# Shaping a minibinder for a bacterial ester cyclase

The target is a bacterial ester cyclase, or possibly one domain of it: MANIEENKKLARDFFEQIWNQGDESAIDKFIAENASGNDPKFGVGRQSFRIAWRAWRKAFPDIHFAVQEIIAEGDTVVTRWHLTGTHLGEYLGKQATGVKVSVDGVSIDRIENNMVTSGFDAWDSLGFREQIGLIPKI

The starting binder has 76 residues: SNLEEAIEAITFTDNLLIDFQAQLKTLSPKEVKESAEEIKEAVEVNKNATKDPKIKKHYEDFSKKIDKKLEEYLNQ

Backbone model:
Amino acid sequence: MANIEENKKLARDFFEQIWNQGDESAIDKFIAENASGNDPKFGVGRQSFRIAWRAWRKAFPDIHFAVQEIIAEGDTVVTRWHLTGTHLGEYLGKQATGVKVSVDGVSIDRIENNMVTSGFDAWDSLGFREQIGLIPKI
Amino acid sequence: SNLEEAIEAITFTDNLLIDFQAQLKTLSPKEVKESAEEIKEAVEVNKNATKDPKIKKHYEDFSKKIDKKLEEYLNQ
Repeated sequence: MANIEENKKLARDFFEQIWNQGDESAIDKFIAENASGNDPKFGVGRQSFRIAWRAWRKAFPDIHFAVQEIIAEGDTVVTRWHLTGTHLGEYLGKQATGVKVSVDGVSIDRIENNMVTSGFDAWDSLGFREQIGLIPKI
Repeated sequence: SNLEEAIEAITFTDNLLIDFQAQLKTLSPKEVKESAEEIKEAVEVNKNATKDPKIKKHYEDFSKKIDKKLEEYLNQ
């Protein structure tokens, strides 16, 4: 049986080190080389994640994931989080707006050999796009 | 579906290209070379993950586009 508490710690450290602290070297510690994901804009694999992460960090240098809940079973960890950041750089062709974004999300990650090997994210990406003006508010 | 996978692949490479073009304006030649190699490595992983030969060709063509843009940058 996978060590549930170790997996929860890994997921918590993933968000804290990679995202909240902006530690690029942590990507090599937590993300498997061929890790899969469900965000079609950023592809699969560690290197695709790194490239997307750099784009996020450049555009939102204060990006922060506030972990709300962590649930684990077997090799799977579910993290409910709240994302904040200030749009201070160009992101996907949209020049900085100065808007502070605030959206909710859930990540479902599979952990093997102390690395994330696959992930599934469900998050308020429509709200994010509305907040920075990539799409009109309705 | 094959259309959805194709849209995802095009979106992925479009995002990579947008970021690379911005880097050409701000980074050193050494950093740009490193970025081009990282992009091609990521593209190779994604090419190997698909079974669709049209999408594989898209990725191959994209890696060539990155090489061409790098060459143009280095020759200015």

The site centres on the target's helices and loops between Pro40 and Lys58, together with a loop around Leu92. Every structure and binding outcome here is computed, not measured.

Each mutant is made from the current lead, the best design so far, and compared with it. Residues belong to the binder unless assigned to the target.

## 1. Glu38Tyr+Asn46Leu

On helix 2, Glu38 forms a salt bridge with target Arg54, while Asn46 hydrogen-bonds to the target's Ser48 and Val44 backbone. Is replacing both predicted to improve on the starting design?

No, it is a step backward, and the binder cannot be placed reliably. Losing either polar link could be responsible.

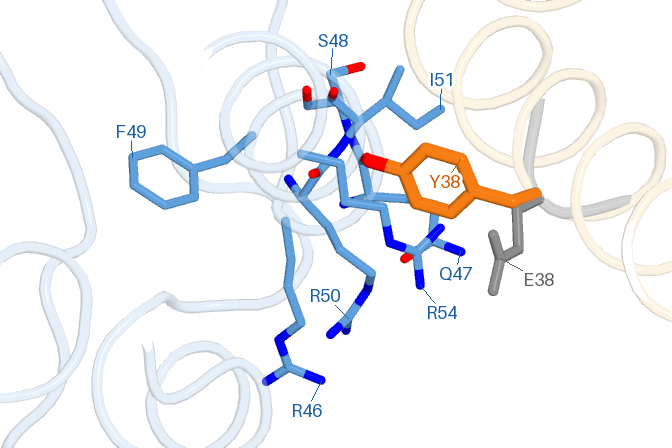
Glu38Tyr overlaid on the earlier pose, with the old side chain gray, the new one orange and target residues, including Arg54, blue. In every panel, a dashed line is a polar contact in that particular model; the discussion ignores those that don't recur across predictions.

## 2. Glu8Phe

Glu8, on helix 1, rests against target Pro40. Does phenylalanine push affinity up or down?

Down, in the prediction. No dependable binding mode emerges, so contacts cannot explain the loss.

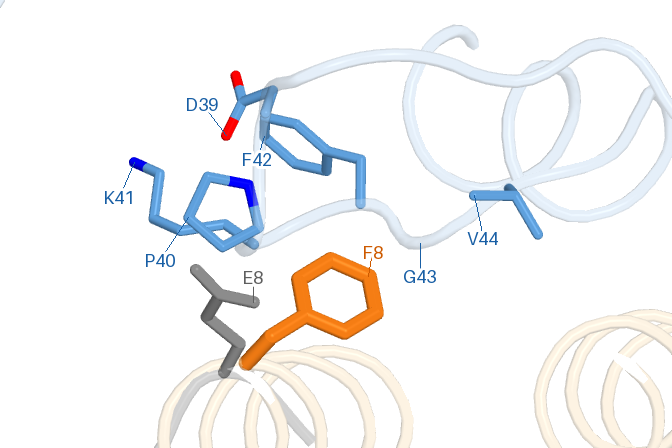
Glu8Phe overlaid on the earlier pose, near target Pro40 and Val44.

## 3. Glu8Ala+Ala42Ser

Glu8 touches target Pro40, and Ala42 on helix 2 meets target Gln47 and Ser48. Should you worry about these replacements wrecking binding?

No, predicted binding stays about level, and the current lead remains. Both positions keep their partners, and Asn15 gains target Lys41. Small side chains seem tolerated here.

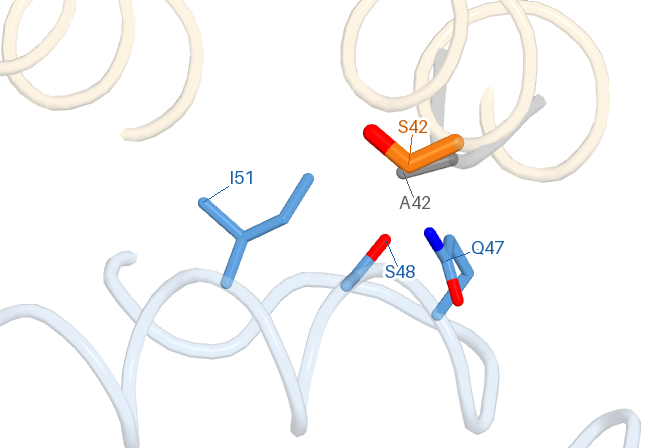
Ala42Ser beside target Gln47, Ser48 and Ile51.

## 4. Asp19Val

Asp19, on helix 1, grazes target Ala55. Is binding preserved, improved or reduced with valine?

Predicted binding is reduced, and the pose is uncertain. That faint contact explains little, though branched valine may suit the helix poorly.

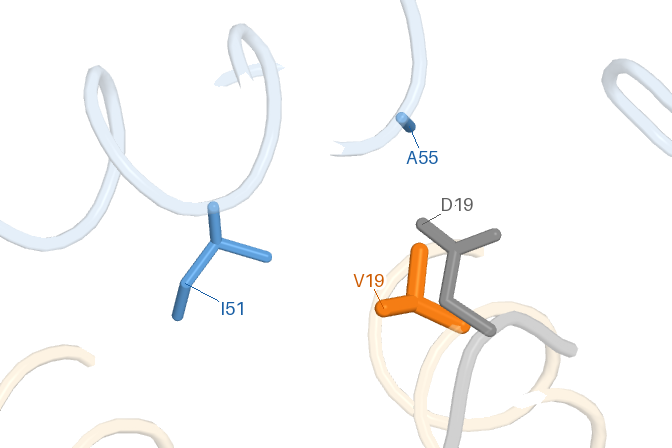
Asp19Val beside target Ile51 and Ala55.

## 5. Asn46Gln

Asn46 lies against target Gly43 and Val44, hydrogen-bonding to the latter's backbone and to target Ser48. Would glutamine hurt binding?

Yes, it is predicted to hurt, leaving no clear pose. Glutamine carries the same amide one carbon farther out, suggesting that these bonds need asparagine's reach.

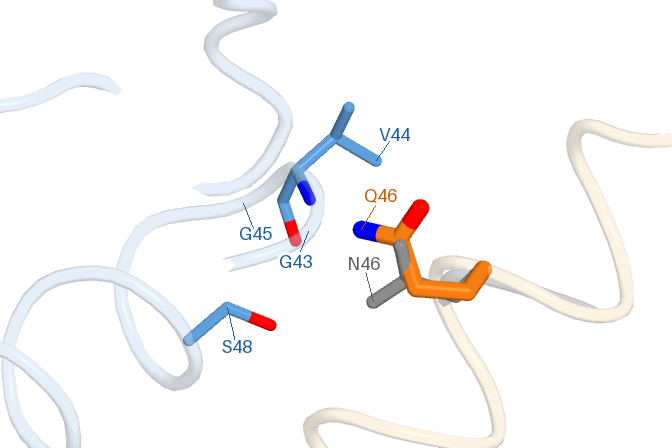
Asn46Gln overlaid on the earlier pose, near target Val44 and Ser48.

## 6. Glu41Tyr+Asn46Val

On helix 2, Glu41 brushes target Gln47, and Asn46 bonds to target Val44 and Ser48. Is this pair of replacements favourable?

No, it is computed to be unfavourable, with placement unresolved. Valine's side chain cannot hydrogen-bond, which fits the other losses at position 46, although Tyr41 may contribute.

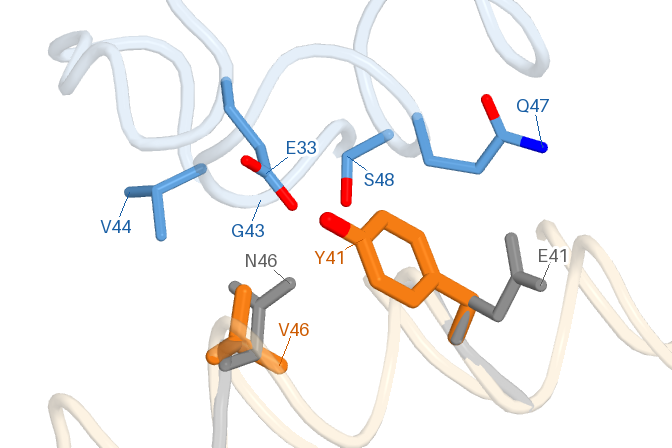
Glu41Tyr+Asn46Val overlaid on the earlier pose, near target Val44, Gln47 and Ser48.

## 7. Glu38Tyr

Glu38 pairs with target Arg54. Is tyrosine here, on its own, expected to beat the current lead?

No, it ranks lower and lacks a reliable pose. Neutral tyrosine cannot form the salt bridge, which probably helps position helix 2.

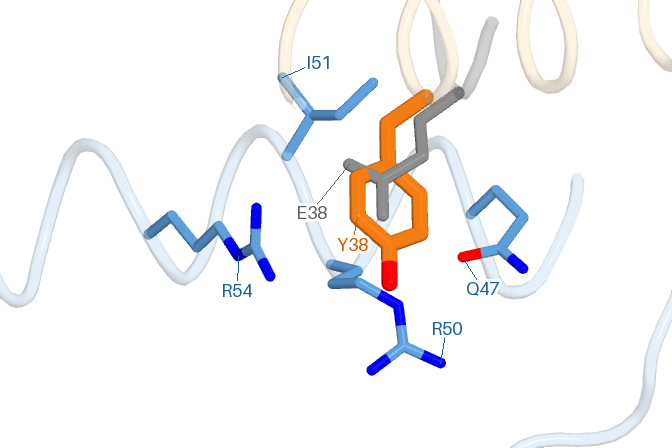
Glu38Tyr beside target Arg50, Ile51 and Arg54.

## 8. Asn15Phe+Val45Tyr

Asn15 on helix 1 contacts target Leu92, and Val45 on helix 2 contacts target Val44. Do two aromatic replacements move affinity up or down?

Predicted affinity goes far up, and this mutant becomes the current lead. Phe15 nestles among target Lys41, Ala52, Ala55 and Leu92, while Tyr45 covers target Val44 and Gly45. Target Glu90 gains contact with Ala22 and a salt bridge with Lys25, though Ala42 loses target Ser48 and Asn46 loses target Gly43. The rings plausibly bury surface that the shorter side chains leave exposed, but their contributions cannot be separated.

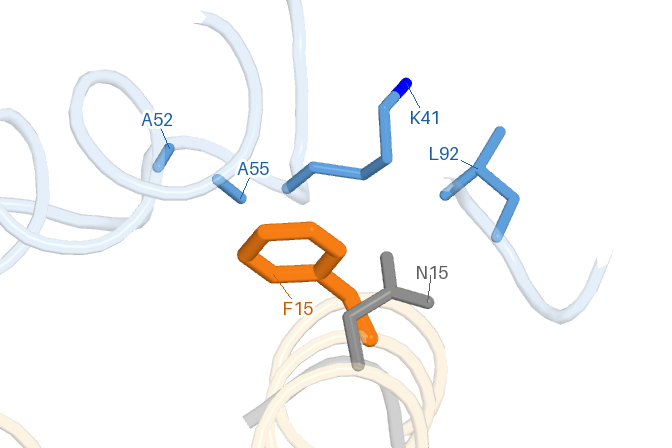
Asn15Phe among target Lys41, Ala52, Ala55 and Leu92.

## 9. Phe15Leu+Ile18Arg

Phe15 sits in that patch, and Ile18, a turn along helix 1, also leans on target Leu92. Are these replacements cause for concern?

Yes, binding is predicted to worsen sharply, with no trustworthy pose. Leucine may fit the patch poorly, or arginine may be a bad partner for nonpolar target Leu92.

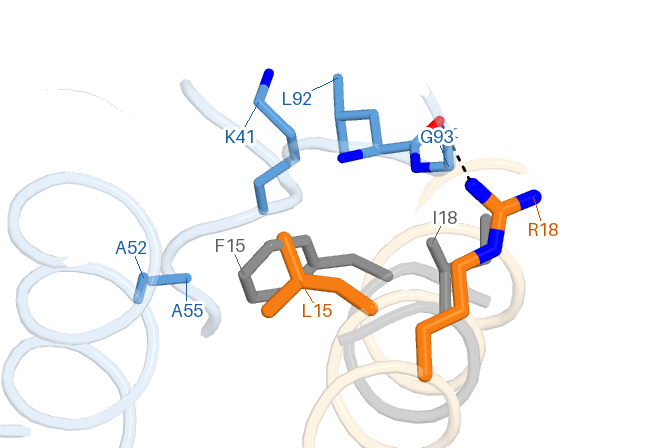
Phe15Leu+Ile18Arg near target Lys41, Ala55 and Leu92.

## 10. Phe15Glu+Tyr45Phe

Phe15 touches target Lys41, Ala52, Ala55 and Leu92; Tyr45 touches target Val44 and Gly45. Does replacing both preserve, improve or reduce binding?

Modelled binding is preserved, and the current lead stays. Glu15 loses the alanine contacts but forms salt bridges with target Lys41 and Arg129, while Phe45 adds target Asn34. Asp19 also pairs with target Lys41, which Phe12 exchanges for target Pro40. Charge pairing may offset lost packing, and the tyrosine hydroxyl looks dispensable in this combination.

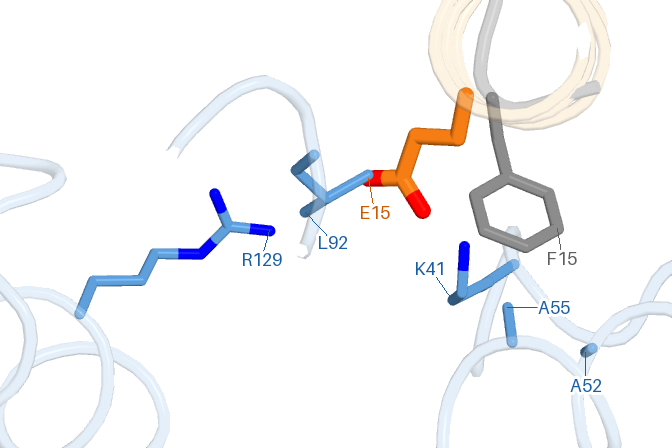
Phe15Glu near target Lys41, Leu92 and Arg129.

## 11. Leu16Ala+Asp19Leu

On helix 1, Leu16 now only skims target Ile51, and Asp19 skims target Ile51 and Ala55. Would these replacements weaken the binder's hold?

Yes, severely, according to the prediction. Leu19 settles against target Ile51, Arg54 and Ala55, and Phe15 reaches target Trp56 and Tyr91. However, Ala22 and Lys25 lose target Glu90, and Phe12 loses target Lys41. The helix may shift, trading useful interactions for less valuable ones.

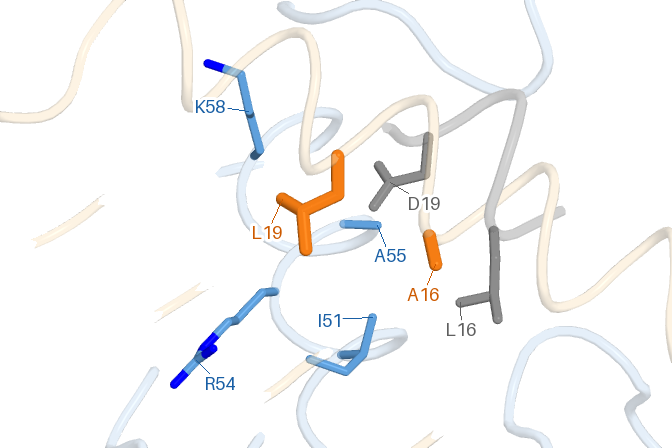
Leu16Ala+Asp19Leu beside target Ile51, Arg54 and Ala55.

## 12. Glu8Phe

Glu8 still rests on target Pro40, now in a binder carrying Phe15 and Tyr45. Is phenylalanine a favourable change here?

Yes, predicted binding improves, making this the current lead. Phe8 spans target Pro40, Gly43 and Val44, while Phe12 gains target Pro40 and Tyr45 gains target Asn34. The same replacement sets the starting design back, so its benefit may require a binder that is already well seated.

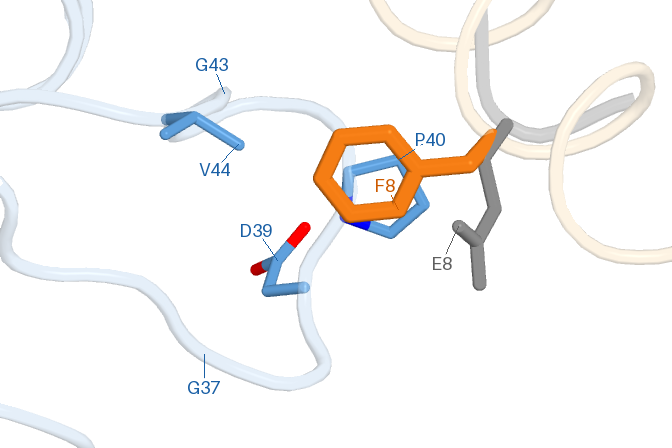
Glu8Phe beside target Pro40, Gly43 and Val44.

## 13. Phe8Asn

Phe8 covers target Pro40, Gly43 and Val44. Is asparagine predicted to be an improvement?

No, it is roughly equal, so Phe8 stays. Asn8 touches only target Pro40, suggesting that the ring's extra contacts matter little. In this background, shedding glutamate's charge near target Asp39 may count for more.

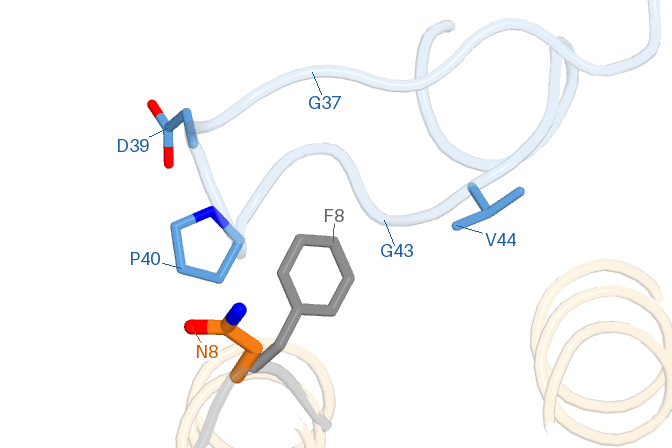
Phe8Asn near target Asp39, Pro40 and Val44.

## 14. Phe12Asp

Phe12, on helix 1, presses against target Pro40, Lys41, Gly43 and Ser48. Does aspartate raise or lower affinity?

It lowers predicted affinity greatly, and no convincing pose remains. A short, charged side chain probably cannot cover this surface and is costly to shield from water.

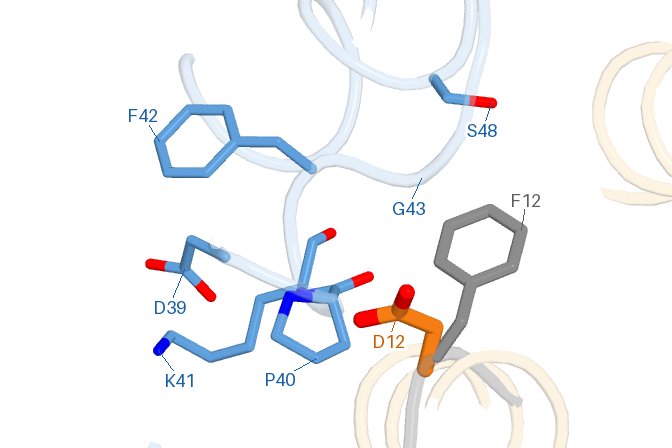
Phe12Asp overlaid on the earlier pose, near target Pro40, Gly43 and Ser48.

## 15. Phe15Leu+Leu16Tyr

Phe15 lies among target Lys41, Ala52, Ala55 and Leu92, while Leu16 just reaches target Ile51. Should you fear for binding with these replacements?

Yes, a large loss is predicted, and placement is doubtful. Both Leu15 mutants fare badly, perhaps because leucine offers neither a ring's breadth nor glutamate's charge, but neither mutant isolates it.

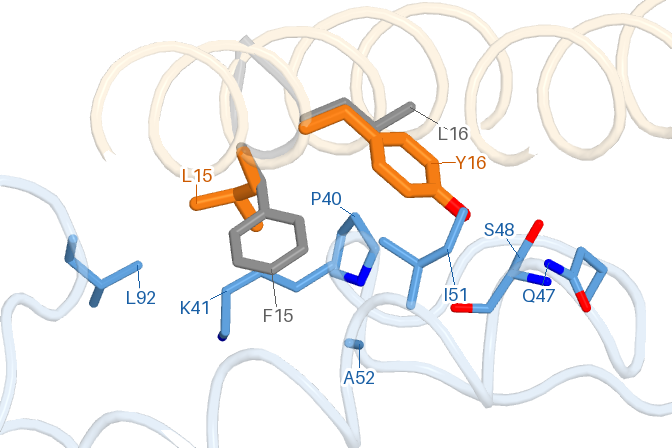
Phe15Leu+Leu16Tyr overlaid on the earlier pose, near target Lys41, Ile51 and Leu92.

## 16. Phe12Asn

Phe12 meets the target around Pro40 and Ser48. Is binding preserved, improved or reduced with asparagine?

Computed binding is greatly reduced, without a settled pose. Asparagine is neutral, so charge alone is unlikely to explain the aspartate result; both lack the ring.

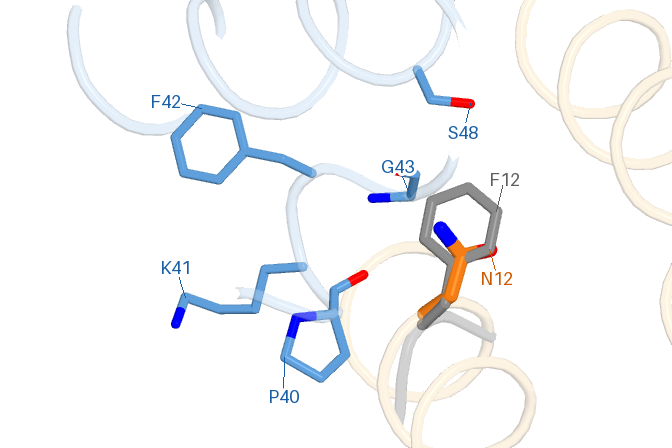
Phe12Asn overlaid on the earlier pose, near target Lys41, Gly43 and Ser48.

## 17. Phe12Ala+Leu16Asp

Phe12 covers the surface around target Gly43, with Leu16 at the edge of target Ile51. Would this pair of replacements hurt?

Yes, it is predicted to hurt badly, leaving the complex ill-defined. Losing the ring could be enough, so the role of Asp16 is unclear.

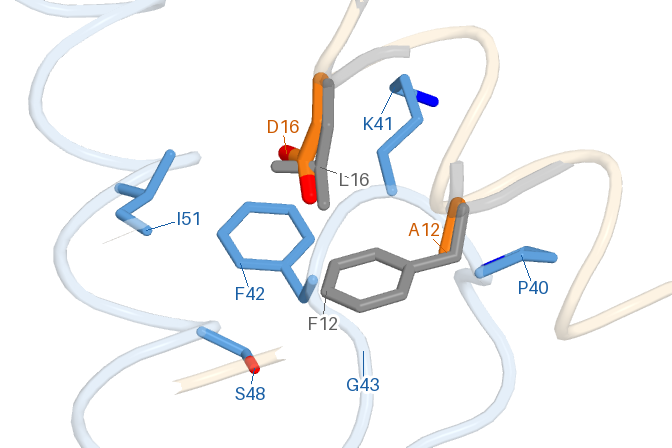
Phe12Ala+Leu16Asp overlaid on the earlier pose, near target Gly43, Ser48 and Ile51.

## 18. Gln23Asp+Leu27Lys

Gln23 on helix 1 and Leu27 in the following loop make glancing contact with target Lys58. Is replacing them favourable?

No, the prediction is strongly unfavourable, with no secure pose. Such light contacts do not explain it; the binder's own fold may suffer.

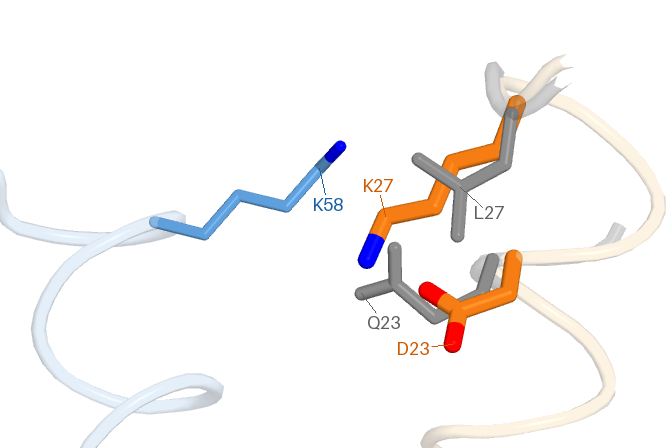
Gln23Asp+Leu27Lys overlaid on the earlier pose, near target Lys58.

## 19. Phe12Thr+Tyr45Leu

Phe12 contacts target Pro40, Lys41, Gly43 and Ser48; Tyr45 contacts target Asn34, Val44 and Gly45. Is this mutant predicted to surpass the current lead?

No, it falls far behind and cannot be positioned with confidence. The result fits a need for the ring at position 12, though Leu45 may add to the damage.

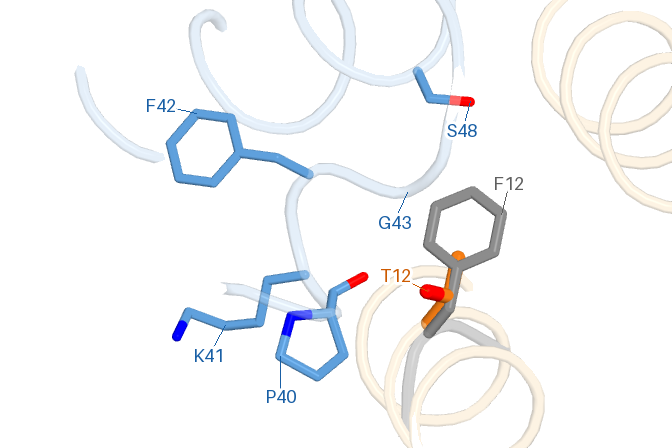
Phe12Thr overlaid on the earlier pose, near target Pro40, Lys41 and Ser48.

## What this target wants from a binder

The best design is mutant 12, carrying Glu8Phe+Asn15Phe+Val45Tyr, with a confidently modelled interface and far better predicted binding than the start: SNLEEAIFAITFTDFLLIDFQAQLKTLSPKEVKESAEEIKEAVEYNKNATKDPKIKKHYEDFSKKIDKKLEEYLNQ

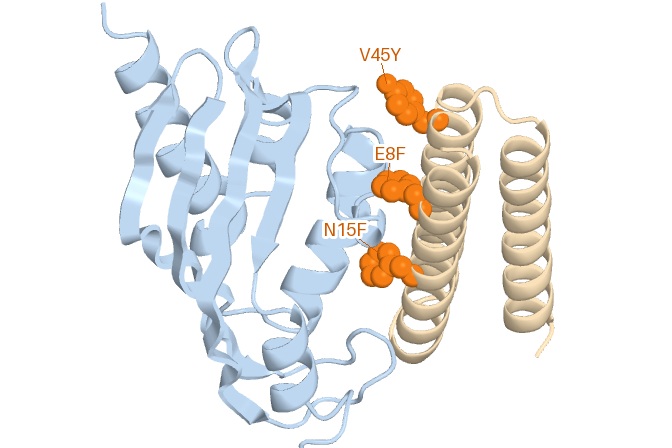
The final complex, with the target pale blue, the binder pale orange and Glu8Phe+Asn15Phe+Val45Tyr as orange spheres.

On helix 1, the predictions favour Phe12 against target Pro40, Lys41, Gly43 and Ser48, and Phe15 among target Lys41, Ala52, Ala55 and Leu92. Salt-bridging Glu15 does about as well, at least alongside Phe45. With Phe15 and Tyr45 present, position 8 suits either phenylalanine or asparagine. The best design also keeps Ile18 on target Leu92 and Lys25 paired with target Glu90.

On helix 2, they favour acidic Glu38 opposite target Arg54, the short amide of Asn46 bonded to target Val44 and Ser48, and probably an aromatic ring at position 45.

They argue against small or polar residues at position 12, giving up Glu38 or Asn46, and valine at position 19. Leucine at position 15 or 19 and Gln23Asp+Leu27Lys also look risky, although that evidence comes only from paired replacements.